Side-chain changes in a minibinder against a MaoC family dehydratase

The target was a MaoC family dehydratase from Pararhodobacter zhoushanensis, possibly a single domain of the full protein: MILPNWEDAMILEDLKTRIGQELGVSRWHLLDQSRIDRFADVTEDWQDIHVDPVAAAQTAFGGTIAHGFLSLSMISVMLYDVWADLAIADMGTGVNYGCDRLRFLAPVRSGTRIRGRFVLADVVEKRPGQYLLHTDIRVEAEGSERPVLAARWLSLIYRKG

The starting binder was a 71-residue minibinder: GEEFEIIKRGKYYFIVTPDGKYRFRIRAELMHVAKNVDDPKLVAKFYEDYKKYLSLEQVIQMLRVVKKRFF

Co-folded model of the target and the binder:
């Protein structure tokens, strides 16, 4: 029997034992009108339903909504919350590799808080020290039981030293 | 902020509240009401769509900024 060396510190290889398990849930992130307007300016997507509250109130949404791609873009910072809580000792740089089966399931009204829930679906060491992580992400909106976004998120993580 | 500001984004014009919190697209109706900002019935009707965001005084101020810029 190997003693717990030590150690309770998690390393990237240990993630293989967590496949199928929830890795964590991010903090809440507010999608206020100012953030939505800045995203509109950056992406040049100035559709009235995002940026003009008087026009948006005339739609079935009843007010402005976040771009679906803004919610998607927030996943990176949500994942940082999860990594921080796990405190993986040998985790180095992580980059977004891609995603599969992305669905925008519901609109997110301006002023809504969202968060990400991550379930580990697979871990593959592509090359020595390079881990491809598959997580099933559900983006939740405060006050709603159903997610607003679902995808298989792909992260490429380099092991440090 | 002290004043409403008109900005251009692509082919669109918006008017931005002094606190920067909201923007509204400047469409034909807003232009029409701004041109006729001294018609109290027209302004009152227009105000109903904005009262959630602006006081009547602010709506009149907004309309005058638009009028000054385009007329």
């Amino acid at each position: 029997m190997i003693l717990p060396n030590w150690e309770d510190a998690m390393i990237l290889e240990d993630l293989k034992t967590r496949i199928g398990q929830e890795l964590g849930v991010s903090r809440w992130h507010l999608l206020d009108q100012s953030r939505i307007d800045r995203f509109a300016d950056v992406t040049e997507d100035w559709q009235d339903i995002h940026v003009d509250p008087v026009a948006a109130a005339q739609t079935a949404f009843g007010g402005t909504i976040a771009h679906g791609f803004l919610s998607l873009s927030m996943i990176s910072v949500m994942l940082y919350d999860v990594w921080a809580d796990l405190a993986i000792a040998d985790m180095g740089t992580g980059v977004n590799y891609g995603c599969d089966r992305l669905r925008f399931l519901a609109p997110v009204r301006s002023g809504t808080r969202i968060r990400g829930r991550f379930v580990l679906a697979d871990v593959v060491e592509k090359r020595p020290g390079q881990y491809l992580l598959h997580t099933d992400i559900r983006v939740e909106a405060e006050g709603s039981e159903r997610p607003v976004l679902a995808a298989r998120w792909l992260s490429l993580i380099y092991r440090k030293g | 902020g002290e004043e409403f500001e008109i900005i251009k984004r692509g082919k669109y014009y918006f008017i931005v509240t002094p606190d920067g919190k909201y923007r509204f697209r400047i469409r034909a109706e807003l232009m029409h009401v701004a041109k006729n900002v001294d018609d109290p019935k027209l302004v009152a009707k227009f105000y109903e769509d904005y009262k959630k965001y602006l006081s009547l005084e602010q709506v009149i101020q907004m309309l005058r900024v638009v009028k000054k810029r385009f007329f």

The site on the target combined acidic residues (D37, D41, D48 and D52) with nonpolar ones (W46, V51, P53 and V54). The binder faced it mainly with three strands, which carried R9 on the first, Y12 and F14 on the second, and R23, F24 and R25 on the third. Binder Y50 in the second helix and the loop residues R27 and Y53 completed the starting interface.

All structures and binding outcomes here were computed, and none was measured. Each variant was built on, and compared with, the best design so far, which I call the reference. Mutations always refer to the binder.

The R9N variant's predicted affinity for the target decreased. On the binder's first strand, R9 had formed a salt bridge with target D41 and rested against target W46. Asparagine kept the tryptophan contact but, being short and neutral, could not keep the salt bridge, which was the likely cost. Binder Y12 also came off W46, while binder F24 picked up target D52.

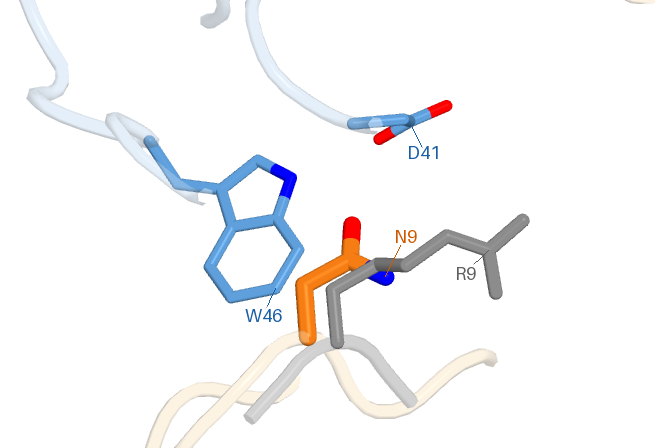
R9N beside target D41 and W46, with the old side chain in gray, the new one in orange and target residues in blue. Throughout, dashed lines are the polar contacts of just the one model drawn; the text counts only contacts that most of the models share.

The F24H variant was one to drop, as it was predicted to bind worse. Binder F24, on the third strand, had lain against target P53 and V54, and with histidine there was no reliable bound model. Histidine is also aromatic, but smaller and more polar, so it probably suited that nonpolar patch less well.

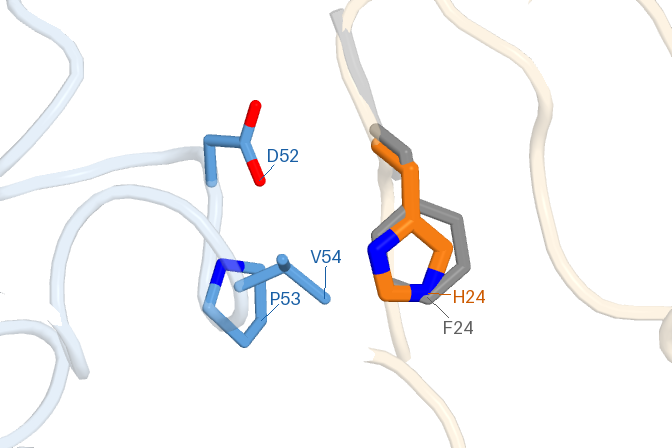
F24H with target D52, P53 and V54.

The R9G variant was modelled as a worse binder than the reference. Removing the side chain abolished the salt bridge to target D41 and left only a glancing contact with target W46. Glycine may also have loosened the strand.

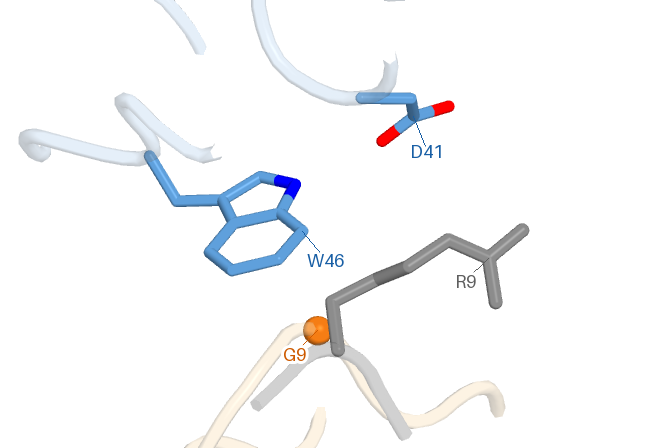
R9G with target D41 and W46.

Binding-wise, the K21S/F24T variant was predicted to be severely impaired. Binder K21, in a loop, had only grazed target Q33 and D37, whereas F24 had covered target P53 and V54. The variant could not be placed on the target with confidence. Loss of the phenyl ring was the more obvious suspect, but neither mutation was tried alone.

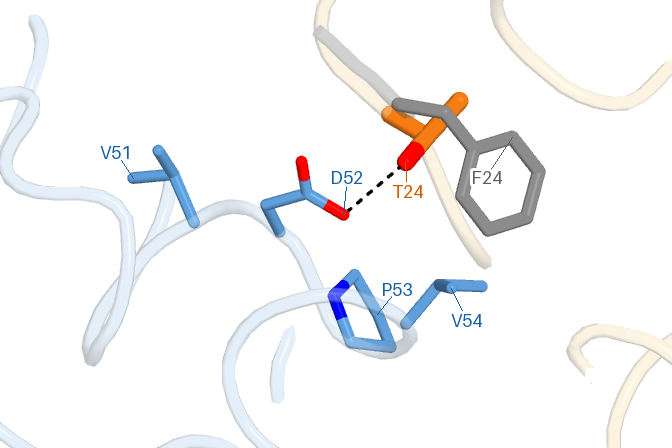
F24T with target V51, D52, P53 and V54.

Let's talk about R9Q/R23N. It hurt predicted binding badly. Binder R9 had paired with target D41, while R23 on the third strand had formed salt bridges with target D37 and D41 and leaned on target V51. With neutral amides at both positions, no dependable complex emerged, plausibly because those aspartates had lost their positive partners.

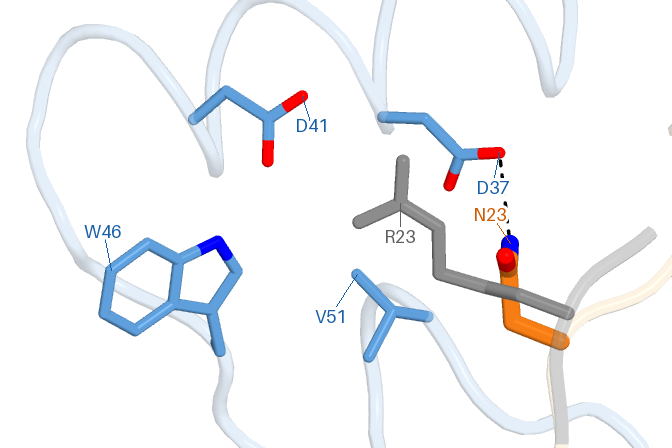
R23N with target D37, D41, W46 and V51.

The Y53R variant's computed affinity fell sharply. Binder Y53 had reached from a loop onto target P53 and V54, the same patch that F24 used. Arginine offered a flexible, charged side chain where a flat ring had met nonpolar surface, which may explain why the binding mode became uncertain.

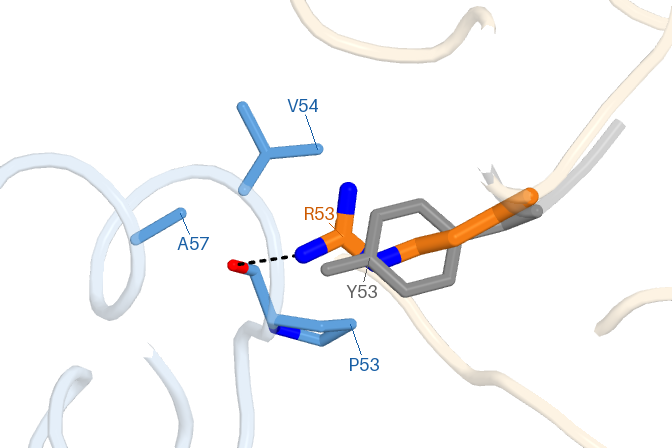
Binder Y53R with target P53, V54 and A57.

The F24V/Y53L variant was a discard, with weaker predicted binding. Both replacements were hydrophobic, yet V24 only brushed target D52 and V54, and L53 only brushed target P53 and V54. Binder Y22 settled against P53 without making up the difference. Hydrophobicity alone seemed insufficient without the reach of the rings, though the blame could not be divided between the mutations.

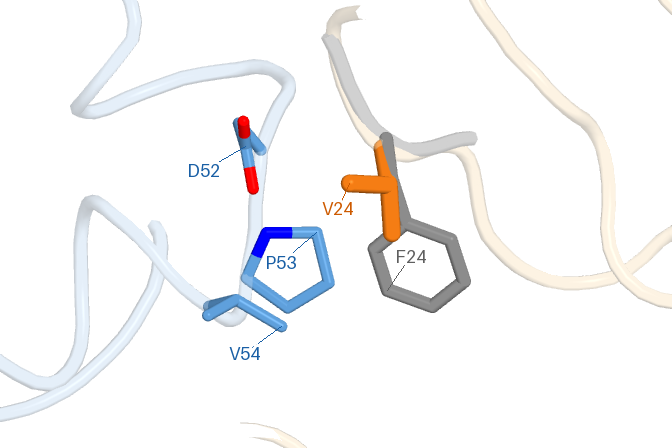
F24V with target D52, P53 and V54.

Against this target, the Y12N variant was predicted to be a better binder than the reference. On the second strand, Y12 had sat against target W46, which asparagine scarcely reached. However, binder F14 now met W46, and binder R25 gained a hydrogen bond to its backbone. The bulky tyrosine may have kept these neighbours from a closer fit. Y12N was carried forward as the new reference.

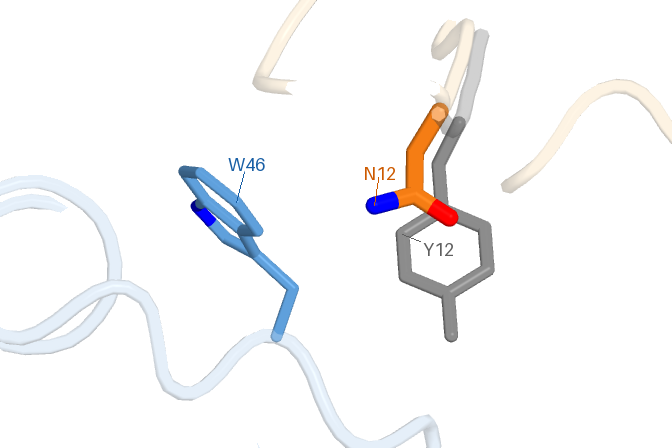
Y12N with target W46.

In terms of predicted binding, the R23N variant was impaired. The salt bridges to target D37 and D41 disappeared, and asparagine made only faint contact with target D37, V51, D52 and P53. Binder R25 also lost its hydrogen bond to target W46. Binder F24, R25 and R27 gained packing against target D52, D48 and A55 respectively, but this apparently could not replace the charge pairing.

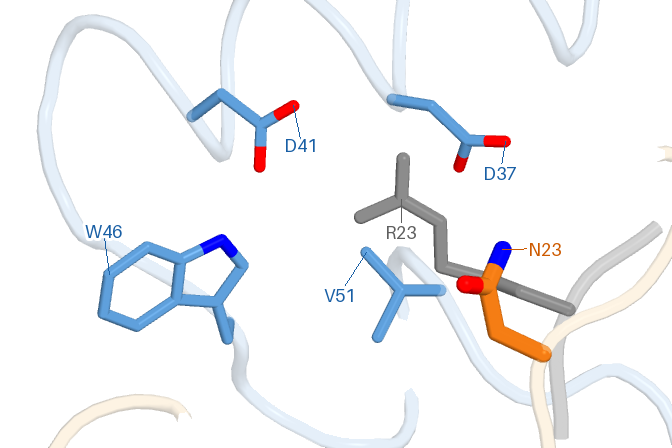
R23N with target D37, D41, W46 and V51.

Now consider F24S. It weakened modelled binding greatly. Serine made a hydrogen bond to target D52 but gave up the ring's packing against target P53 and V54. That looked like a poor trade, since a surface hydrogen bond competes with water, whereas covering nonpolar surface is generally favorable.

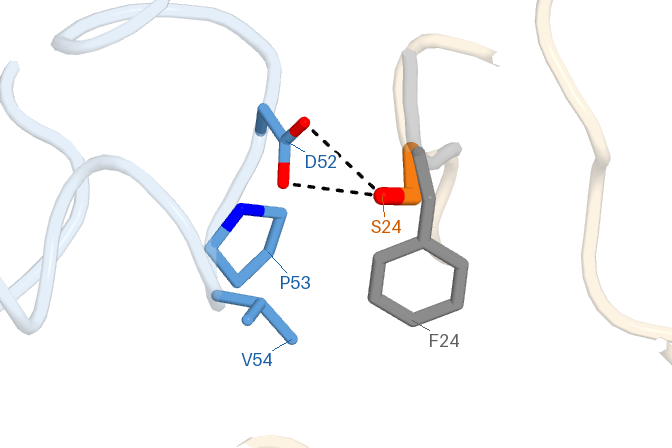
F24S with target D52, P53 and V54.

The R23V variant's expected affinity decreased steeply. Valine usually sits well in a strand, but it has neither the length nor the charge with which R23 had engaged target D37 and D41. The prediction gave no trustworthy arrangement of the complex.

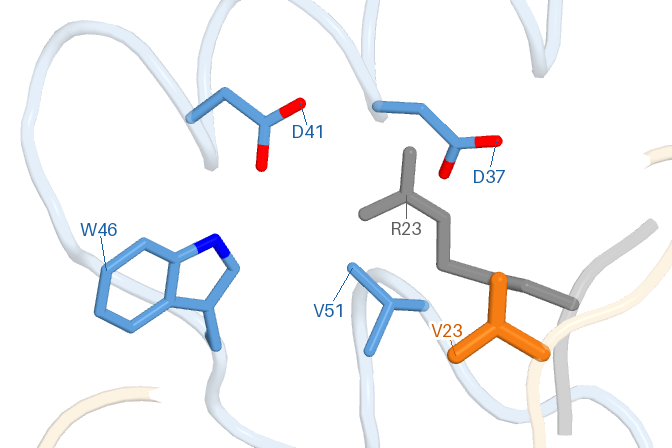
R23V with target D37, D41, W46 and V51.

The R9V variant was one to drop, with far weaker computed binding. In the reference, R9 lay along target D41 and W46 while pairing with the aspartate's charge. With valine, the binder's position was left in doubt. A short hydrophobic group presumably could not stand in for arginine's long stem and charged tip.

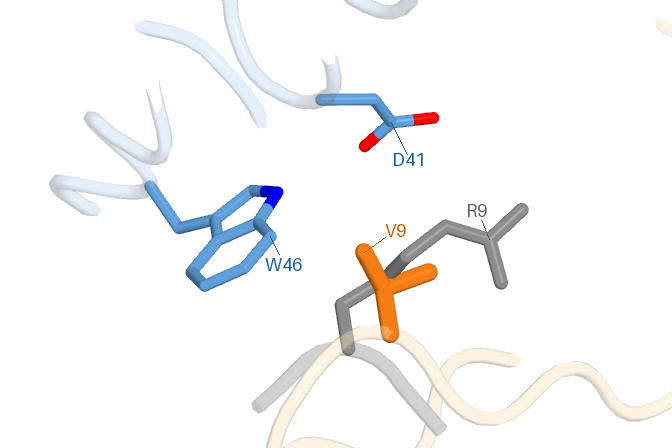
R9V with target D41 and W46.

The R23W variant was predicted to be a much worse binder than the reference. Tryptophan supplied plenty of bulk but no charge for target D37 and D41, and no convincing complex resulted. Taken with asparagine and valine, this suggested that position 23 depended on a positive charge at the end of a long side chain.

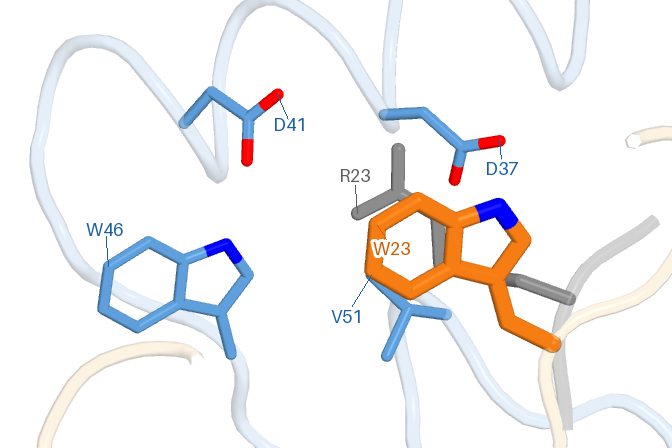
R23W with target D37, D41, W46 and V51.

Binding-wise, R9N, this time on the Y12N background, was impaired in the prediction. Asparagine again stayed against target W46 and lost the salt bridge to target D41. The same result on both backgrounds strengthened the case that the charge pair mattered.

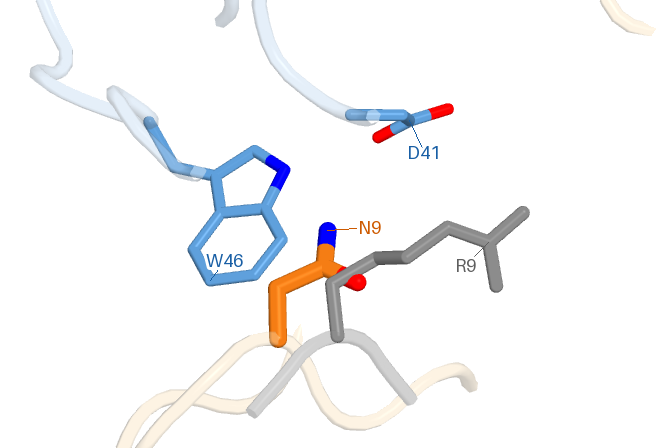
R9N with target D41 and W46.

Let's turn to K11E/R27N. It helped predicted binding. Both positions were in binder loops, and position 11 had no lasting target contact before or after. R27 had formed salt bridges with target D48 and D52, and asparagine put no steady contact in their place. The contacts therefore did not explain the gain, and neither mutation could be credited alone. Both joined Y12N in the reference.

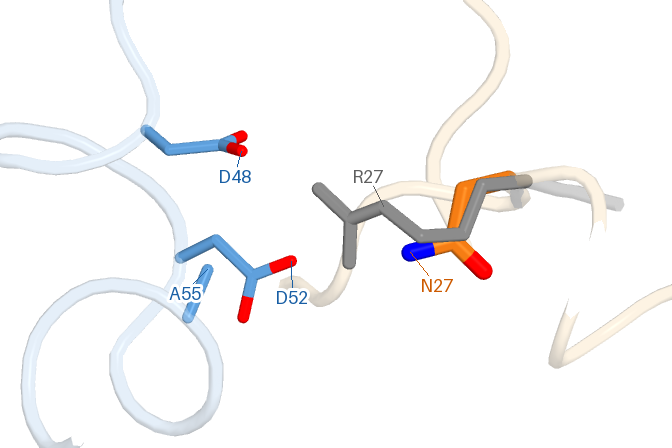
R27N with target D48, D52 and A55.

The K21V/D49E variant's predicted affinity dropped a long way. Binder K21 had only skimmed target Q33, while binder D49, in the second helix, had rested on target V54. The variant had no well-defined placement. A longer glutamate might have crowded V54, or valine might have disturbed the loop, but the effects could not be separated.

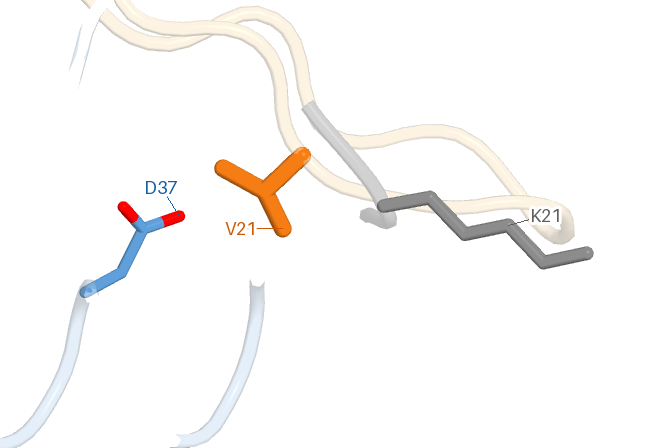
K21V near target D37, with the variant laid onto the earlier design's pose.

The F4V/F71Q variant was a keeper, predicted to bind the target better. These loop positions, near opposite ends of the binder chain, made no consistent target contact with either the old or the new side chains. Elsewhere, binder Y22 gained packing against target Q33, and binder R23 lost its packing against target V51. Any benefit was presumably indirect, and the contacts gave no clear reason for it. Both mutations were carried forward.

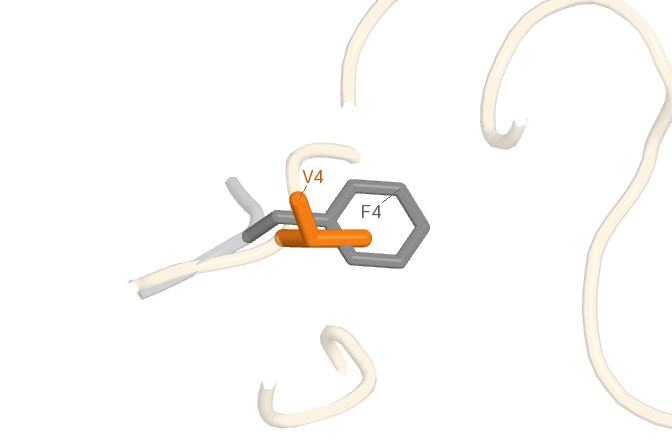
F4V, with no target residue close enough to be drawn.

Regarding the target, the R9Y variant was modelled as a far worse binder than the reference. Tyrosine preserved the packing against target D41 and W46 and even made a hydrogen bond to D41. What it lacked was the salt bridge, so a neutral hydrogen bond seemed a poor substitute for arginine's charge.

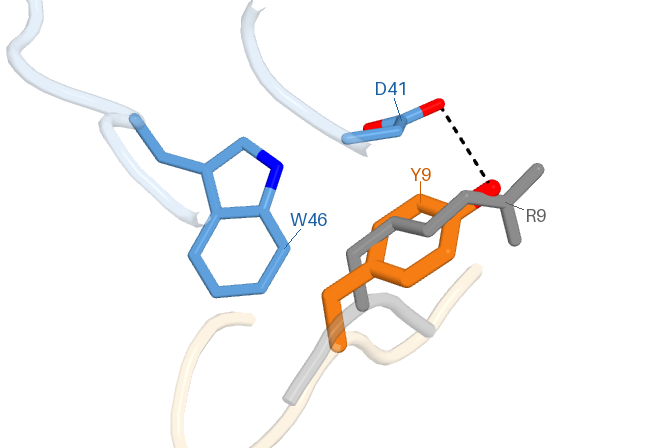
R9Y with target D41 and W46.

As for F24K, its computed binding was heavily impaired. Lysine replaced the ring on target P53 and V54 with a flexible, charged chain, and no credible bound arrangement was found. Although the site as a whole was acidic, this part of it appeared to need nonpolar cover.

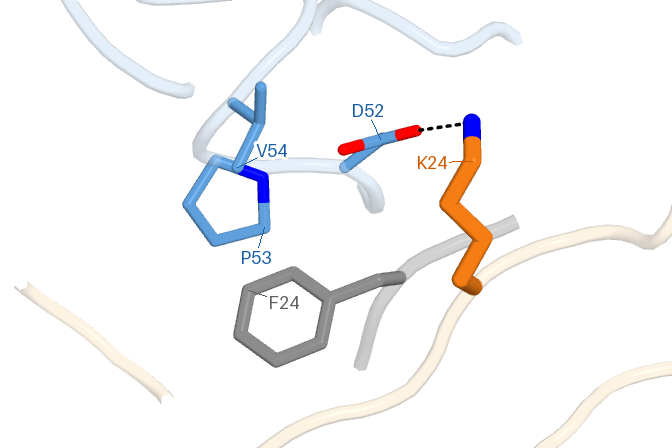
F24K with target D52, P53 and V54.

The best design overall was F4V/K11E/Y12N/R27N/F71Q, which had a confidently modelled interface and was predicted to bind far better than the start: GEEVEIIKRGENYFIVTPDGKYRFRINAELMHVAKNVDDPKLVAKFYEDYKKYLSLEQVIQMLRVVKKRFQ

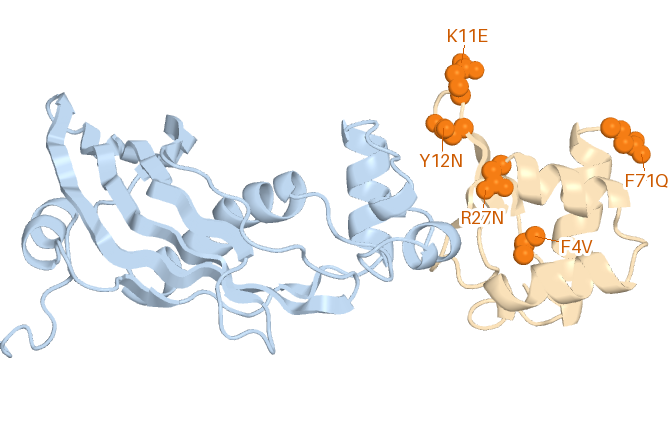
The whole final complex, with the target in pale blue, the binder in pale orange and the side chains that differ from the start as orange spheres.

For this target, the predictions favored arginine at binder positions 9 and 23, with R9 pairing with target D41 while lying against target W46, and R23 bridging target D37 and D41. They also favored large aromatic rings over target P53 and V54, supplied by binder F24 and Y53. In the final model, binder Y50 added cover on V54, Y22 met target Q33 and P53, and F14 met target W46 and V51. Binder R25 formed a salt bridge with target D48 and hydrogen bonds with target W46 and D52. Y50, Y22, F14 and R25 were never mutated, so their roles rested on the modelled contacts alone.

The predictions argued against neutral replacements for R9 or R23, whether small or bulky, and against smaller, polar or charged replacements for the rings on the proline and valine patch. Binder K21 and D49 deserved caution, although they were only changed in double mutants. Not every contact needed keeping: the smaller asparagine was preferred to tyrosine at binder position 12, beside target W46, and the salt bridges of binder R27 were dispensable, at least alongside K11E.